# Reading an antibody interface with a DUF910 family protein

Our target is a DUF910 family protein from Bacillales: MKINSIYDIRQLLLRYHSVIYTRDPNADIILMEEELAMLKEAGLLEAKDYYACKLVLQAEQRRLEQNDQG

Our starting binder is an antibody Fv: VH: QVQLVQSGAEVKKPGASVKVSCKASGYNIIDALTNWVRQAPGQGLEWMGWIYLKFRKTNYAQKVQGRVTMTADTSTSTAYMDLRSLRSDDTAVYYCARRDPRSEVNGFDVWGQGTTVTVSS VL: DIVMTQTPLSLSVTPGQPASISCKSSQSLVDLEGTTYLYWYLQKPGQPPQLLIYKASNRFSGVPDRFSGSGSGTDFTLKISRVEAEDVGIYYCMQLAKLPYTFGQGTKVEIK

Here is the predicted structure of the unmutated complex.
């Protein structure tokens, strides 16, 4: 599974009927990470894919933090 | 005061079905997995599967795949395990157990009292 | 499937003496973050299993400190520093690292 973007993470979560869209991107990232962690802990998501998702979420979190200074 | 209370003992003939209930209190069954574990007389524990309502998923052990269905009713906070085409080697005590993946424990920390199912001719 | 092998399968212990139970897994139970998905349960006569140790070495709430878990990777040990009458029953290790979840065969502990 290739995980390169927030879009890829949303598509992954959609396969598990998880739709995360709060209109607050910072809240969405927190909720996505929680959902992915629960999928990993339940054995529904392999560790390598979970880590790929975490890297994408961390990069997006840094981008949003930089934009909040504007 | 998290608690799981199971339905009463069942006696069945081979070929019949049994549906065991597991009523949860003190937590929302959507947010945790409900696992089912059985124990034949004088034997060890055997994991049968789980239901995870949050993600609309079930997972069944290969030995019972095709004969088991795990469901839940959120309005009554009750999980169900339906085992079909019963055989004598399905005679066991059936347990439900909670696993909350949000908790630091993240294990089977709360168990029902068990339901004895006897399959005999 | 991960096979969980317990030794011994039966222990007869003088009250107040220590007991030790080994559990070996056929695959590592440690994830990339270092978390070990090994759990210990006690099933007292006529009761459901109850959790004693989570994630290899952590005592569950209400479990006396005479119980301790140790080990890593594939080799795990449950120790009871001083066995008491209330400790009789069957002890199981269980892994939650990989589906399907599996238990050891159980170790019966009794007082002699």
């Amino acid at each position: 599974m290739k995980i390169n973007s927030i879009y890829d993470i949303r598509q992954l979560l959609l396969r598990y009927h998880s739709v995360i869209y709060t209109r607050d991107p910072n809240a969405d990232i927190i909720l996505m990470e929680e959902e992915l962690a629960m999928l990993k802990e339940a054995g529904l998501l392999e560790a390598k894919d979970y880590y790929a998702c975490k890297l994408v979420l961390q990069a997006e979190q840094r981008r949003l933090e930089q934009n909040d200074q504007g | 005061q998290v608690q799981l209370v199971q339905s009463g003992a069942e006696v069945k003939k081979p070929g019949a079905s049994v549906k065991v209930s597991c009523k949860a209190s003190g937590y929302n069954i959507i947010d945790a997995l409900t696992n089912w574990v059985r124990q034949a007389p004088g034997q060890g524990l055997e994991w049968m599967g789980w239901i995870y309502l949050k993600f609309r998923k079930t997972n069944y052990a290969q030995k019972v795949q095709g004969r088991v269905t795990m469901t839940a009713d959120t309005s009554t906070s009750t999980a169900y395990m339906d085992l079909r085409s019963l055989r004598s080697d399905d005679t066991a005590v059936y347990y439900c157990a909670r696993r909350d993946p949000r908790s630091e424990v993240n294990g089977f920390d709360v168990w029902g009292q068990g339901t004895t199912v006897t399959v005999s001719s | 499937d991960i096979v969980m092998t317990q030794t011994p399968l039966s222990l007869s212990v003088t009250p107040g003496q220590p007991a030790s139970i080994s559990c070996k897994s056929s695959q590592s139970l440690v994830d990339l973050e270092g978390t070990t998905y090994l759990y210990w349960y006690l099933q007292k006569p006529g009761q459901p299993p109850q959790l004693l140790i989570y994630k290899a070495s952590n005592r569950f709430s209400g479990v006396p400190d005479r119980f301790s878990g140790s080990g890593s990777g594939t080799d795990f040990t449950l120790k009871i520093s001083r066995v008491e009458a209330e400790d009789v029953g069957i002890y199981y290790c269980m892994q939650l690292a990989k589906l399907p979840y599996t238990f050891g065969q159980g170790t019966k502990v009794e007082i002699k």

The site is mostly helical. On the target, nonpolar M38, L39 and A42 lie among charged E35, K40 and E41, with Y16, Y51 and the loop residue L44 also in reach.

Binder residues are marked VH or VL and numbered sequentially along each chain, without an antibody numbering scheme. Each trial alters the best design so far, which we call the template. All structures here are modelled, and their effects on binding are computed rather than measured.

## Trial 1

We begin with VH R102→K and VL D31→P, and predicted binding is much weaker. In the template, VH R102 rests on target M38, and VL D31 forms a salt bridge with target K40. Proline cannot pair with that charge, a plausible cost, but the variant has no reliable pose to check.

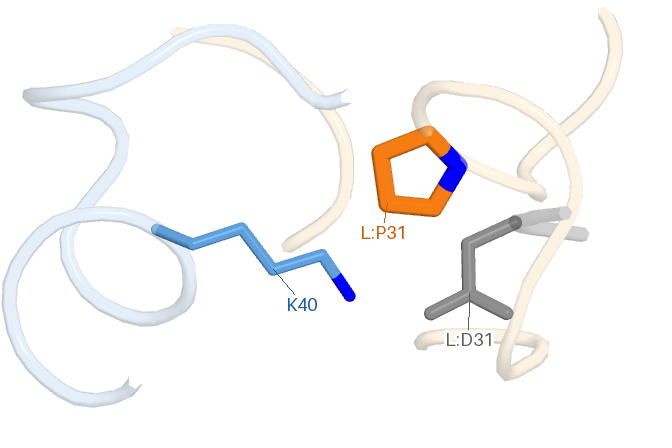
VL D31→P is overlaid on the template's pose near target K40, with the old side chain gray, the new one orange and the target blue. In every panel, a dashed line is a polar contact in that particular model; a bond that most other predictions lack is treated as absent in the text.

## Trial 2

VH R99→N with VL E33→D also weakens predicted binding sharply. VH R99 normally hydrogen-bonds to the backbone of target E41, and VL E33 to target Y51. The shorter replacements may fall out of reach, though their placement is uncertain.

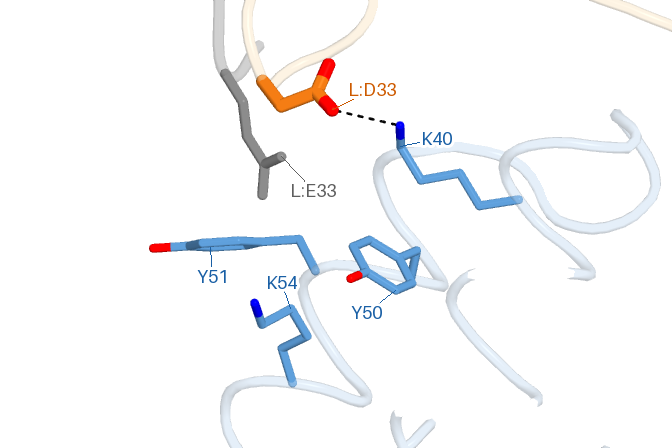
VL E33→D is shown with target K40, Y50, Y51 and K54.

## Trial 3

Now pair VH R99→N with VL L32→F: predicted binding is weaker. The same backbone bond is at risk, and a ring replaces the CDR-L1 leucine lying against target A47 and Y51. Without a dependable model, we cannot apportion the loss.

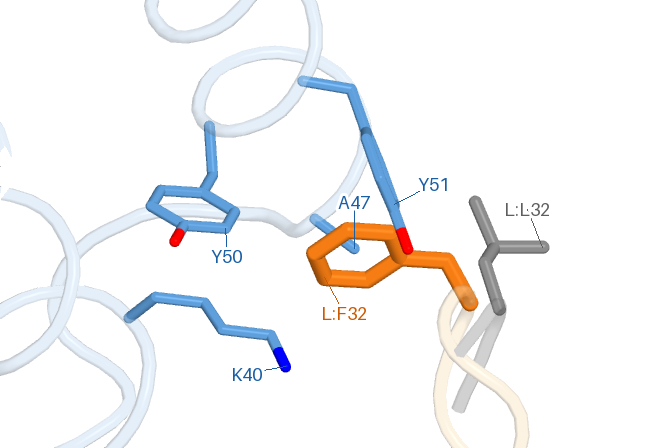
VL L32→F is laid onto the template's pose beside target A47 and Y51.

## Trial 4

With VH F55→R and VL Y37→F, predicted binding is far weaker. VH F55, in CDR-H2, nestles among target Y16, E35, M38 and L39, a largely nonpolar patch that probably suits arginine poorly. The VL change removes the hydroxyl that bonds to target E41. The new contacts remain unresolved.

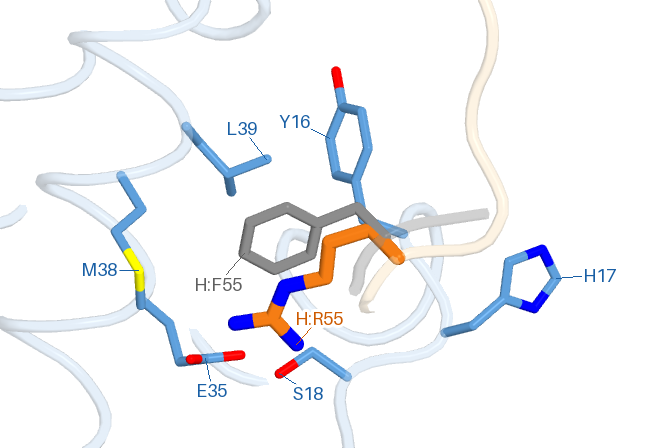
VH F55→R is superimposed on the template's pose among target Y16, E35, M38 and L39.

## Trial 5

Next come VH P101→H and VL L32→W, giving much weaker predicted binding. VH P101 only grazes target M38 and E41, while VL L32 meets target A47 and Y51. Bulky rings might crowd either spot, but no trustworthy pose emerges.

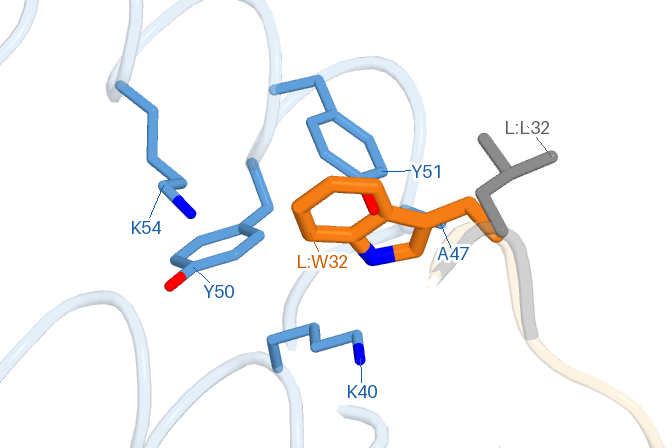
VL L32→W is placed on the template's pose near target A47, Y50 and Y51.

## Trial 6

The adjacent changes VH K54→R and VH F55→P weaken predicted binding. Arginine could in principle preserve the lysine's salt bridge to target E35. Proline removes the aromatic packing and constrains the loop, making it the likelier cause, although the structure is uncertain.

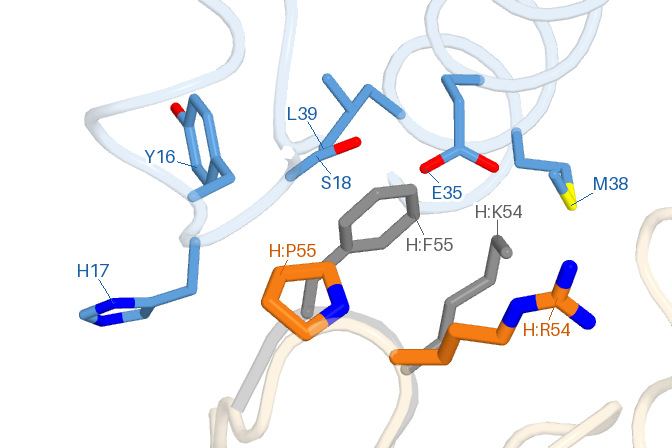
VH K54→R and F55→P are overlaid on the template's pose by target Y16, E35 and M38.

## Trial 7

Combining VH Y52→T with VL D31→L leaves predicted binding far weaker. Threonine may not cover target A42 as tyrosine does, and leucine cannot form the salt bridge to target K40. We infer both from the template, since the variant cannot be placed reliably.

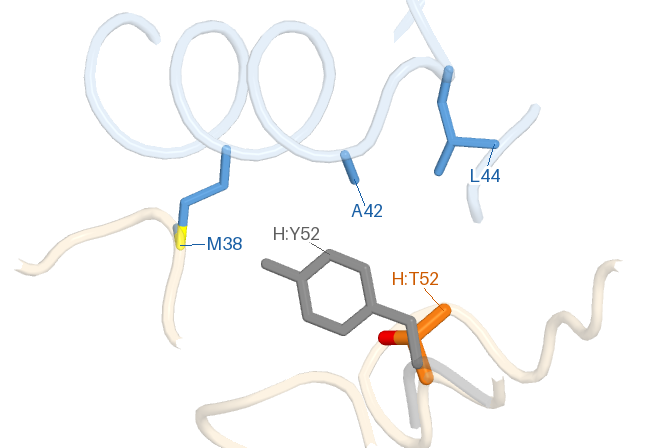
VH Y52→T is laid onto the template's pose near target M38, A42 and L44.

## Trial 8

With VH K54→Y and VH K57→Q, predicted binding is much stronger. VH Y54 trades the salt bridge to target E35 for a hydrogen bond and packing there, and keeps contact with target M38. VH Q57 lies against target Y16 and L44 as lysine did, perhaps more comfortably without a charge. Either could be responsible, and both enter the template.

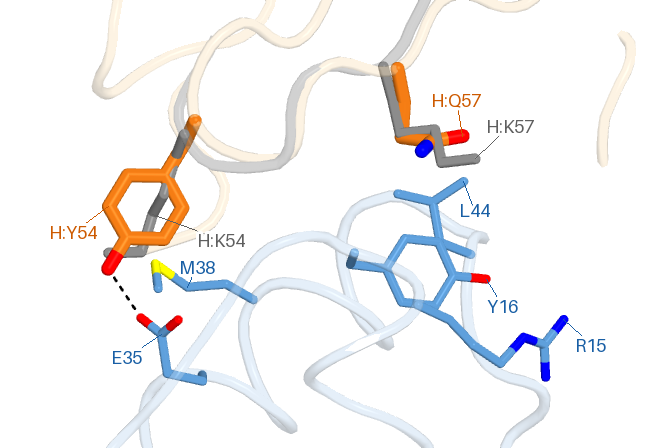
VH K54→Y and K57→Q appear with target Y16, E35, M38 and L44.

## Trial 9

On this new template, VH L33→R and VH F55→V make predicted binding much weaker. The first puts a charge where CDR-H1 touches target A42, and the second shrinks the side chain against target Y16, M38 and L39. Lost nonpolar packing is plausible, though the pose is unsettled.

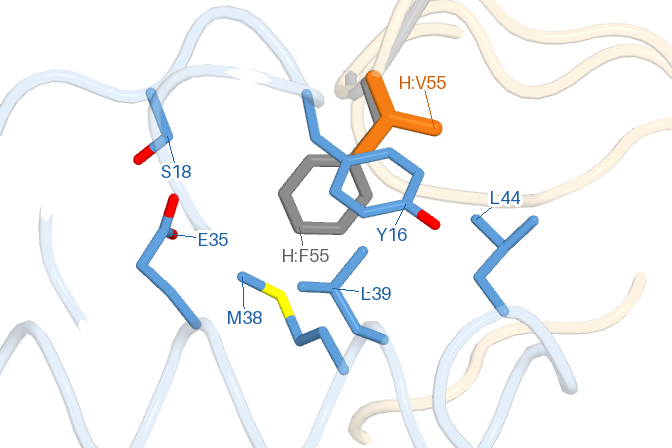
VH F55→V is superimposed on the template's pose among target Y16, M38 and L39.

## Trial 10

What about VH F55→W with VL Y101→L? Predicted binding is far weaker. Tryptophan may be too large for the phenylalanine's niche, and leucine cannot reproduce the hydrogen bond from CDR-L3 to the backbone of target A42. The model is too uncertain to confirm either idea.

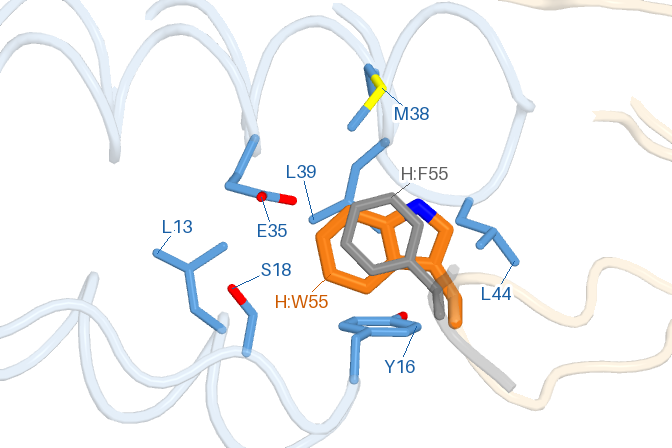
VH F55→W is shown among target Y16, S18, M38 and L39.

## Trial 11

VH W50→F and VH Y54→R together give much stronger predicted binding. The smaller ring still meets target L44, while arginine restores a salt bridge to target E35 and lies along M38. Nearby, VH Y52, F55 and P101 gain contacts with target L44, S18 and A42, respectively, suggesting a closer fit, although VL E33 loses a salt bridge to target K54. We carry both changes forward.

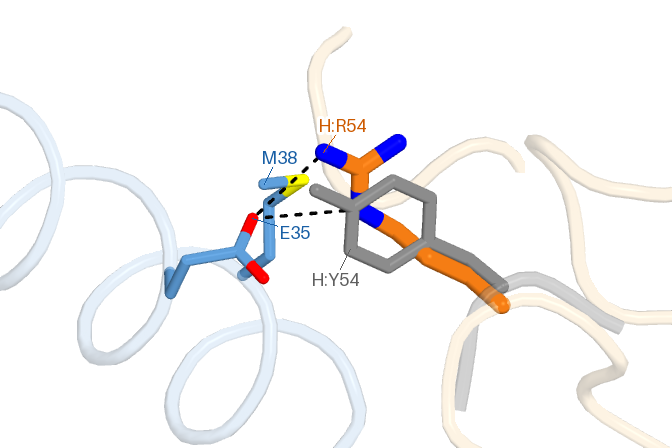
VH Y54→R is drawn beside target E35 and M38.

## Trial 12

After VH R54→A and VL L32→E, predicted binding is weaker. Alanine gives up target E35 and M38. The glutamate stays on target A47 but exchanges Y51 for K48, and VL Y37 loses its hydrogen bond to target E41. Any of these losses could contribute.

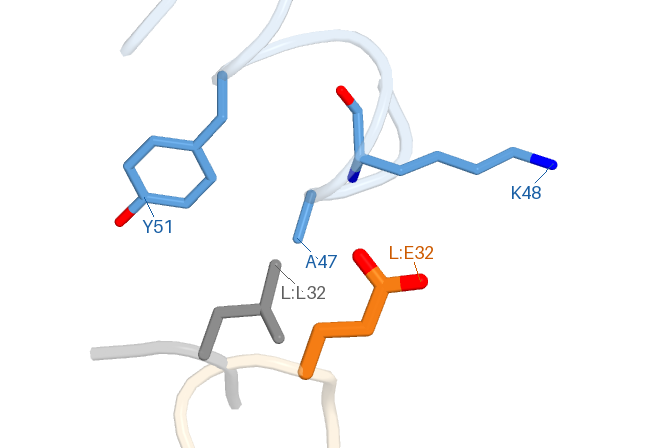
VL L32→E appears with target A47, K48 and Y51.

## Trial 13

Here we have VH R54→P and VH R99→K, and predicted binding weakens greatly. Lysine retains the bond to the backbone of target E41, but proline makes no lasting contact. VH F55 also loses target S18, and VL L32 loses target A47. The missing bridge to target E35 and a strained CDR-H2 are reasonable suspects.

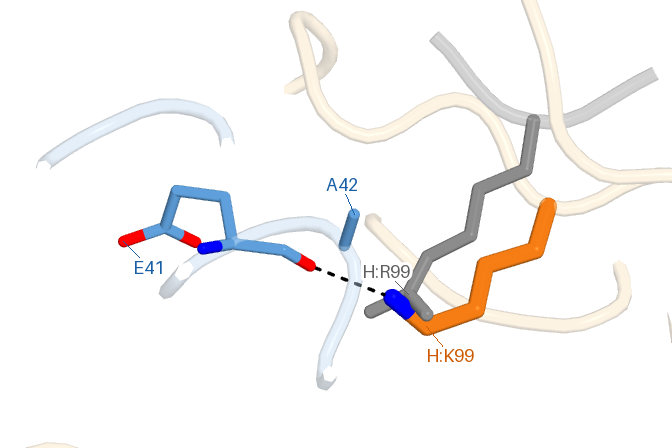
VH R99→K is shown beside target E41 and A42.

## Trial 14

VH Y52→W plus VH N106→Y leaves predicted binding about the same. Tryptophan adds target M38 to the contacts with A42 and L44. The new tyrosine replaces hydrogen bonds to target E41 with packing, and bonds to the backbone of A42. Contacts elsewhere come and go, so the trades may cancel. The template stays.

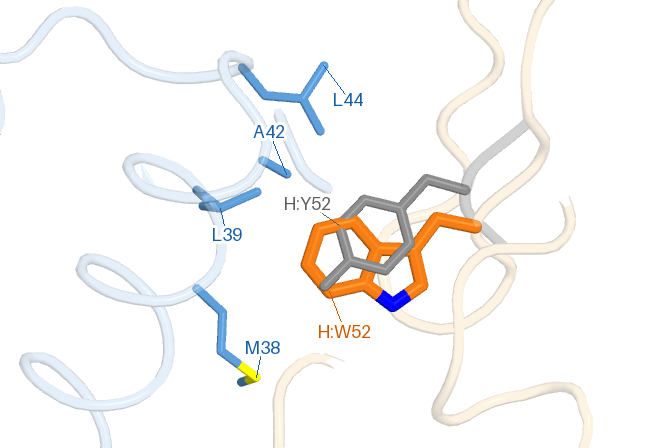
VH Y52→W is drawn with target M38, L39, A42 and L44.

## Trial 15

Within CDR-H3, VH P101→M and VH G107→A strengthen predicted binding. Flexible, nonpolar methionine keeps the contacts with target E41 and A42 and extends to M38. Alanine, like glycine before it, has no steady contact, but might stiffen the loop. VL E33 also regains its bridge to target K54, while some VH contacts lapse. We cannot separate the changes, and both join the template.

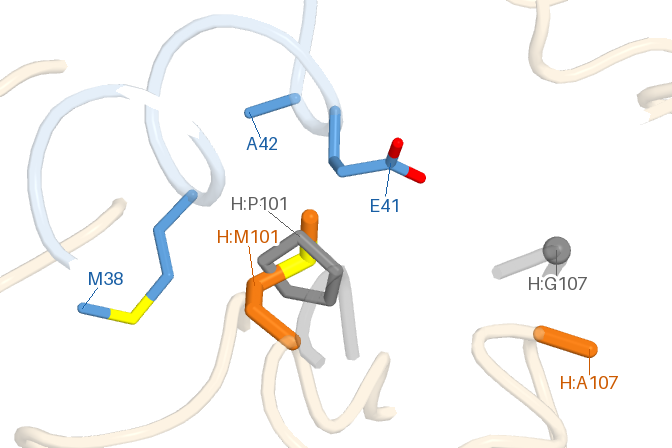
VH P101→M and G107→A appear with target M38, E41 and A42.

## Trial 16

Take VH F55→G with VH R56→S, and predicted binding is much weaker. Serine still touches target H17, as arginine did. Glycine, however, only brushes target Y16 and E35, leaving S18, M38 and L39 behind. The missing ring probably accounts for much of the loss.

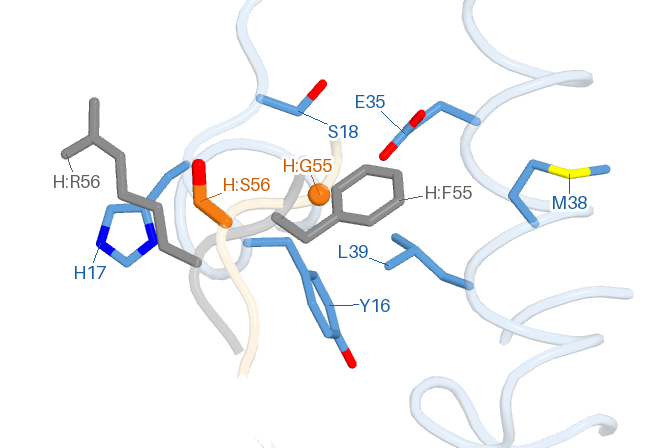
VH F55→G and R56→S are shown with target Y16, H17, M38 and L39.

## Trial 17

Two phenylalanines, VL L32→F and VL L99→F, yield weaker predicted binding. VL F32 keeps target Y51 and adds A47, while VL F99 rests on target G43 just as leucine did. These contacts do not explain the decline.

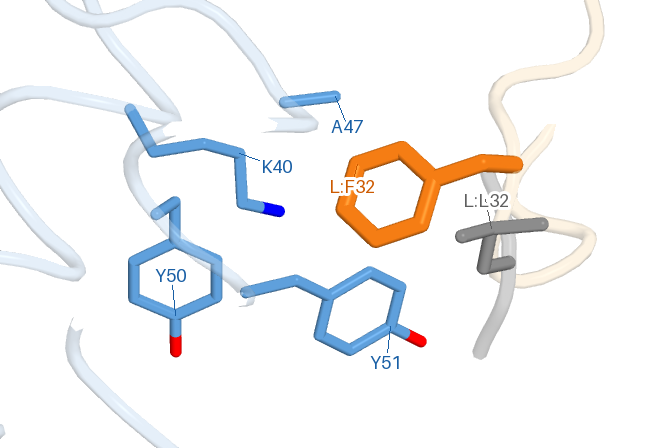
VL L32→F is drawn near target K40, A47, Y50 and Y51.

## Trial 18

With VH Y52→F and VH R54→Y, predicted binding is essentially unchanged. Phenylalanine keeps target A42 and adds M38, while tyrosine again offers target E35 a hydrogen bond and packing in place of a salt bridge. Tyrosine and arginine may therefore be comparable here, hinting that VH W50→F mattered in trial 11, though no variant isolates it. We keep the template.

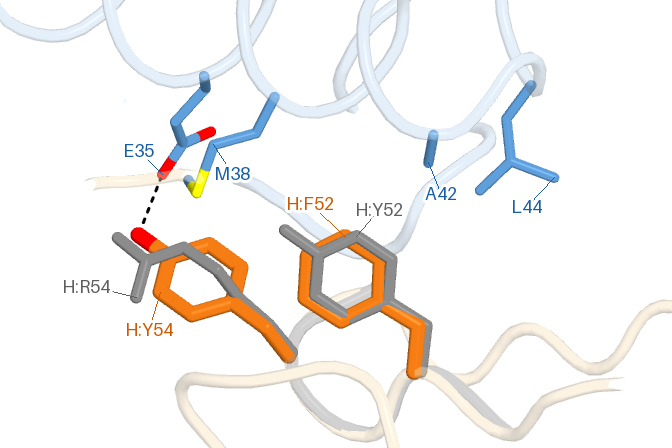
VH Y52→F and R54→Y appear with target E35, M38, A42 and L44.

## The overall best design

The template from trial 15 ranks highest: VH: QVQLVQSGAEVKKPGASVKVSCKASGYNIIDALTNWVRQAPGQGLEWMGFIYLRFRQTNYAQKVQGRVTMTADTSTSTAYMDLRSLRSDDTAVYYCARRDMRSEVNAFDVWGQGTTVTVSS VL: DIVMTQTPLSLSVTPGQPASISCKSSQSLVDLEGTTYLYWYLQKPGQPPQLLIYKASNRFSGVPDRFSGSGSGTDFTLKISRVEAEDVGIYYCMQLAKLPYTFGQGTKVEIK

It differs from the start by VH W50→F, K54→R, K57→Q, P101→M and G107→A, with VL unchanged, and its predicted binding is much stronger.

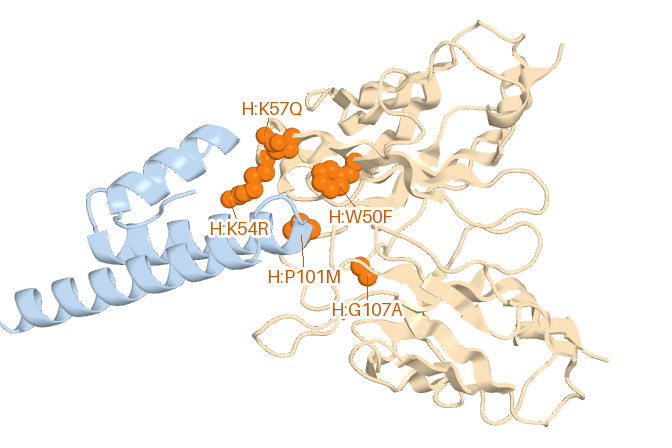
The whole final complex shows the target in pale blue, the binder in pale orange and the side chains that differ from the start as orange spheres.

## What this target wants

The predictions favor a fitted nonpolar center, with the caution that every change comes paired with another. Phenylalanine at VH 55 covers target Y16, M38 and L39, and every variant replacing it fares worse. Around it, the favored design places phenylalanine at VH 50 against target L44, an aromatic ring at VH 52 on target A42, neutral glutamine at VH 57 by target Y16, and methionine at VH 101 across target M38, E41 and A42.

At the polar positions, they favor arginine or tyrosine at VH 54 for target E35, and acidic VL D31 and E33 for target K40 and K54. Hydrogen-bond donors VH R99, VH N106 and VL Y37 engage target E41, while VL Y101 holds the backbone of target A42.

The predictions argue against removing those partners, against alanine or proline at VH 54, and against large rings or glutamate in place of VL L32. Extra bulk can add contacts without strengthening predicted binding, so match each side chain to the space and chemistry it faces.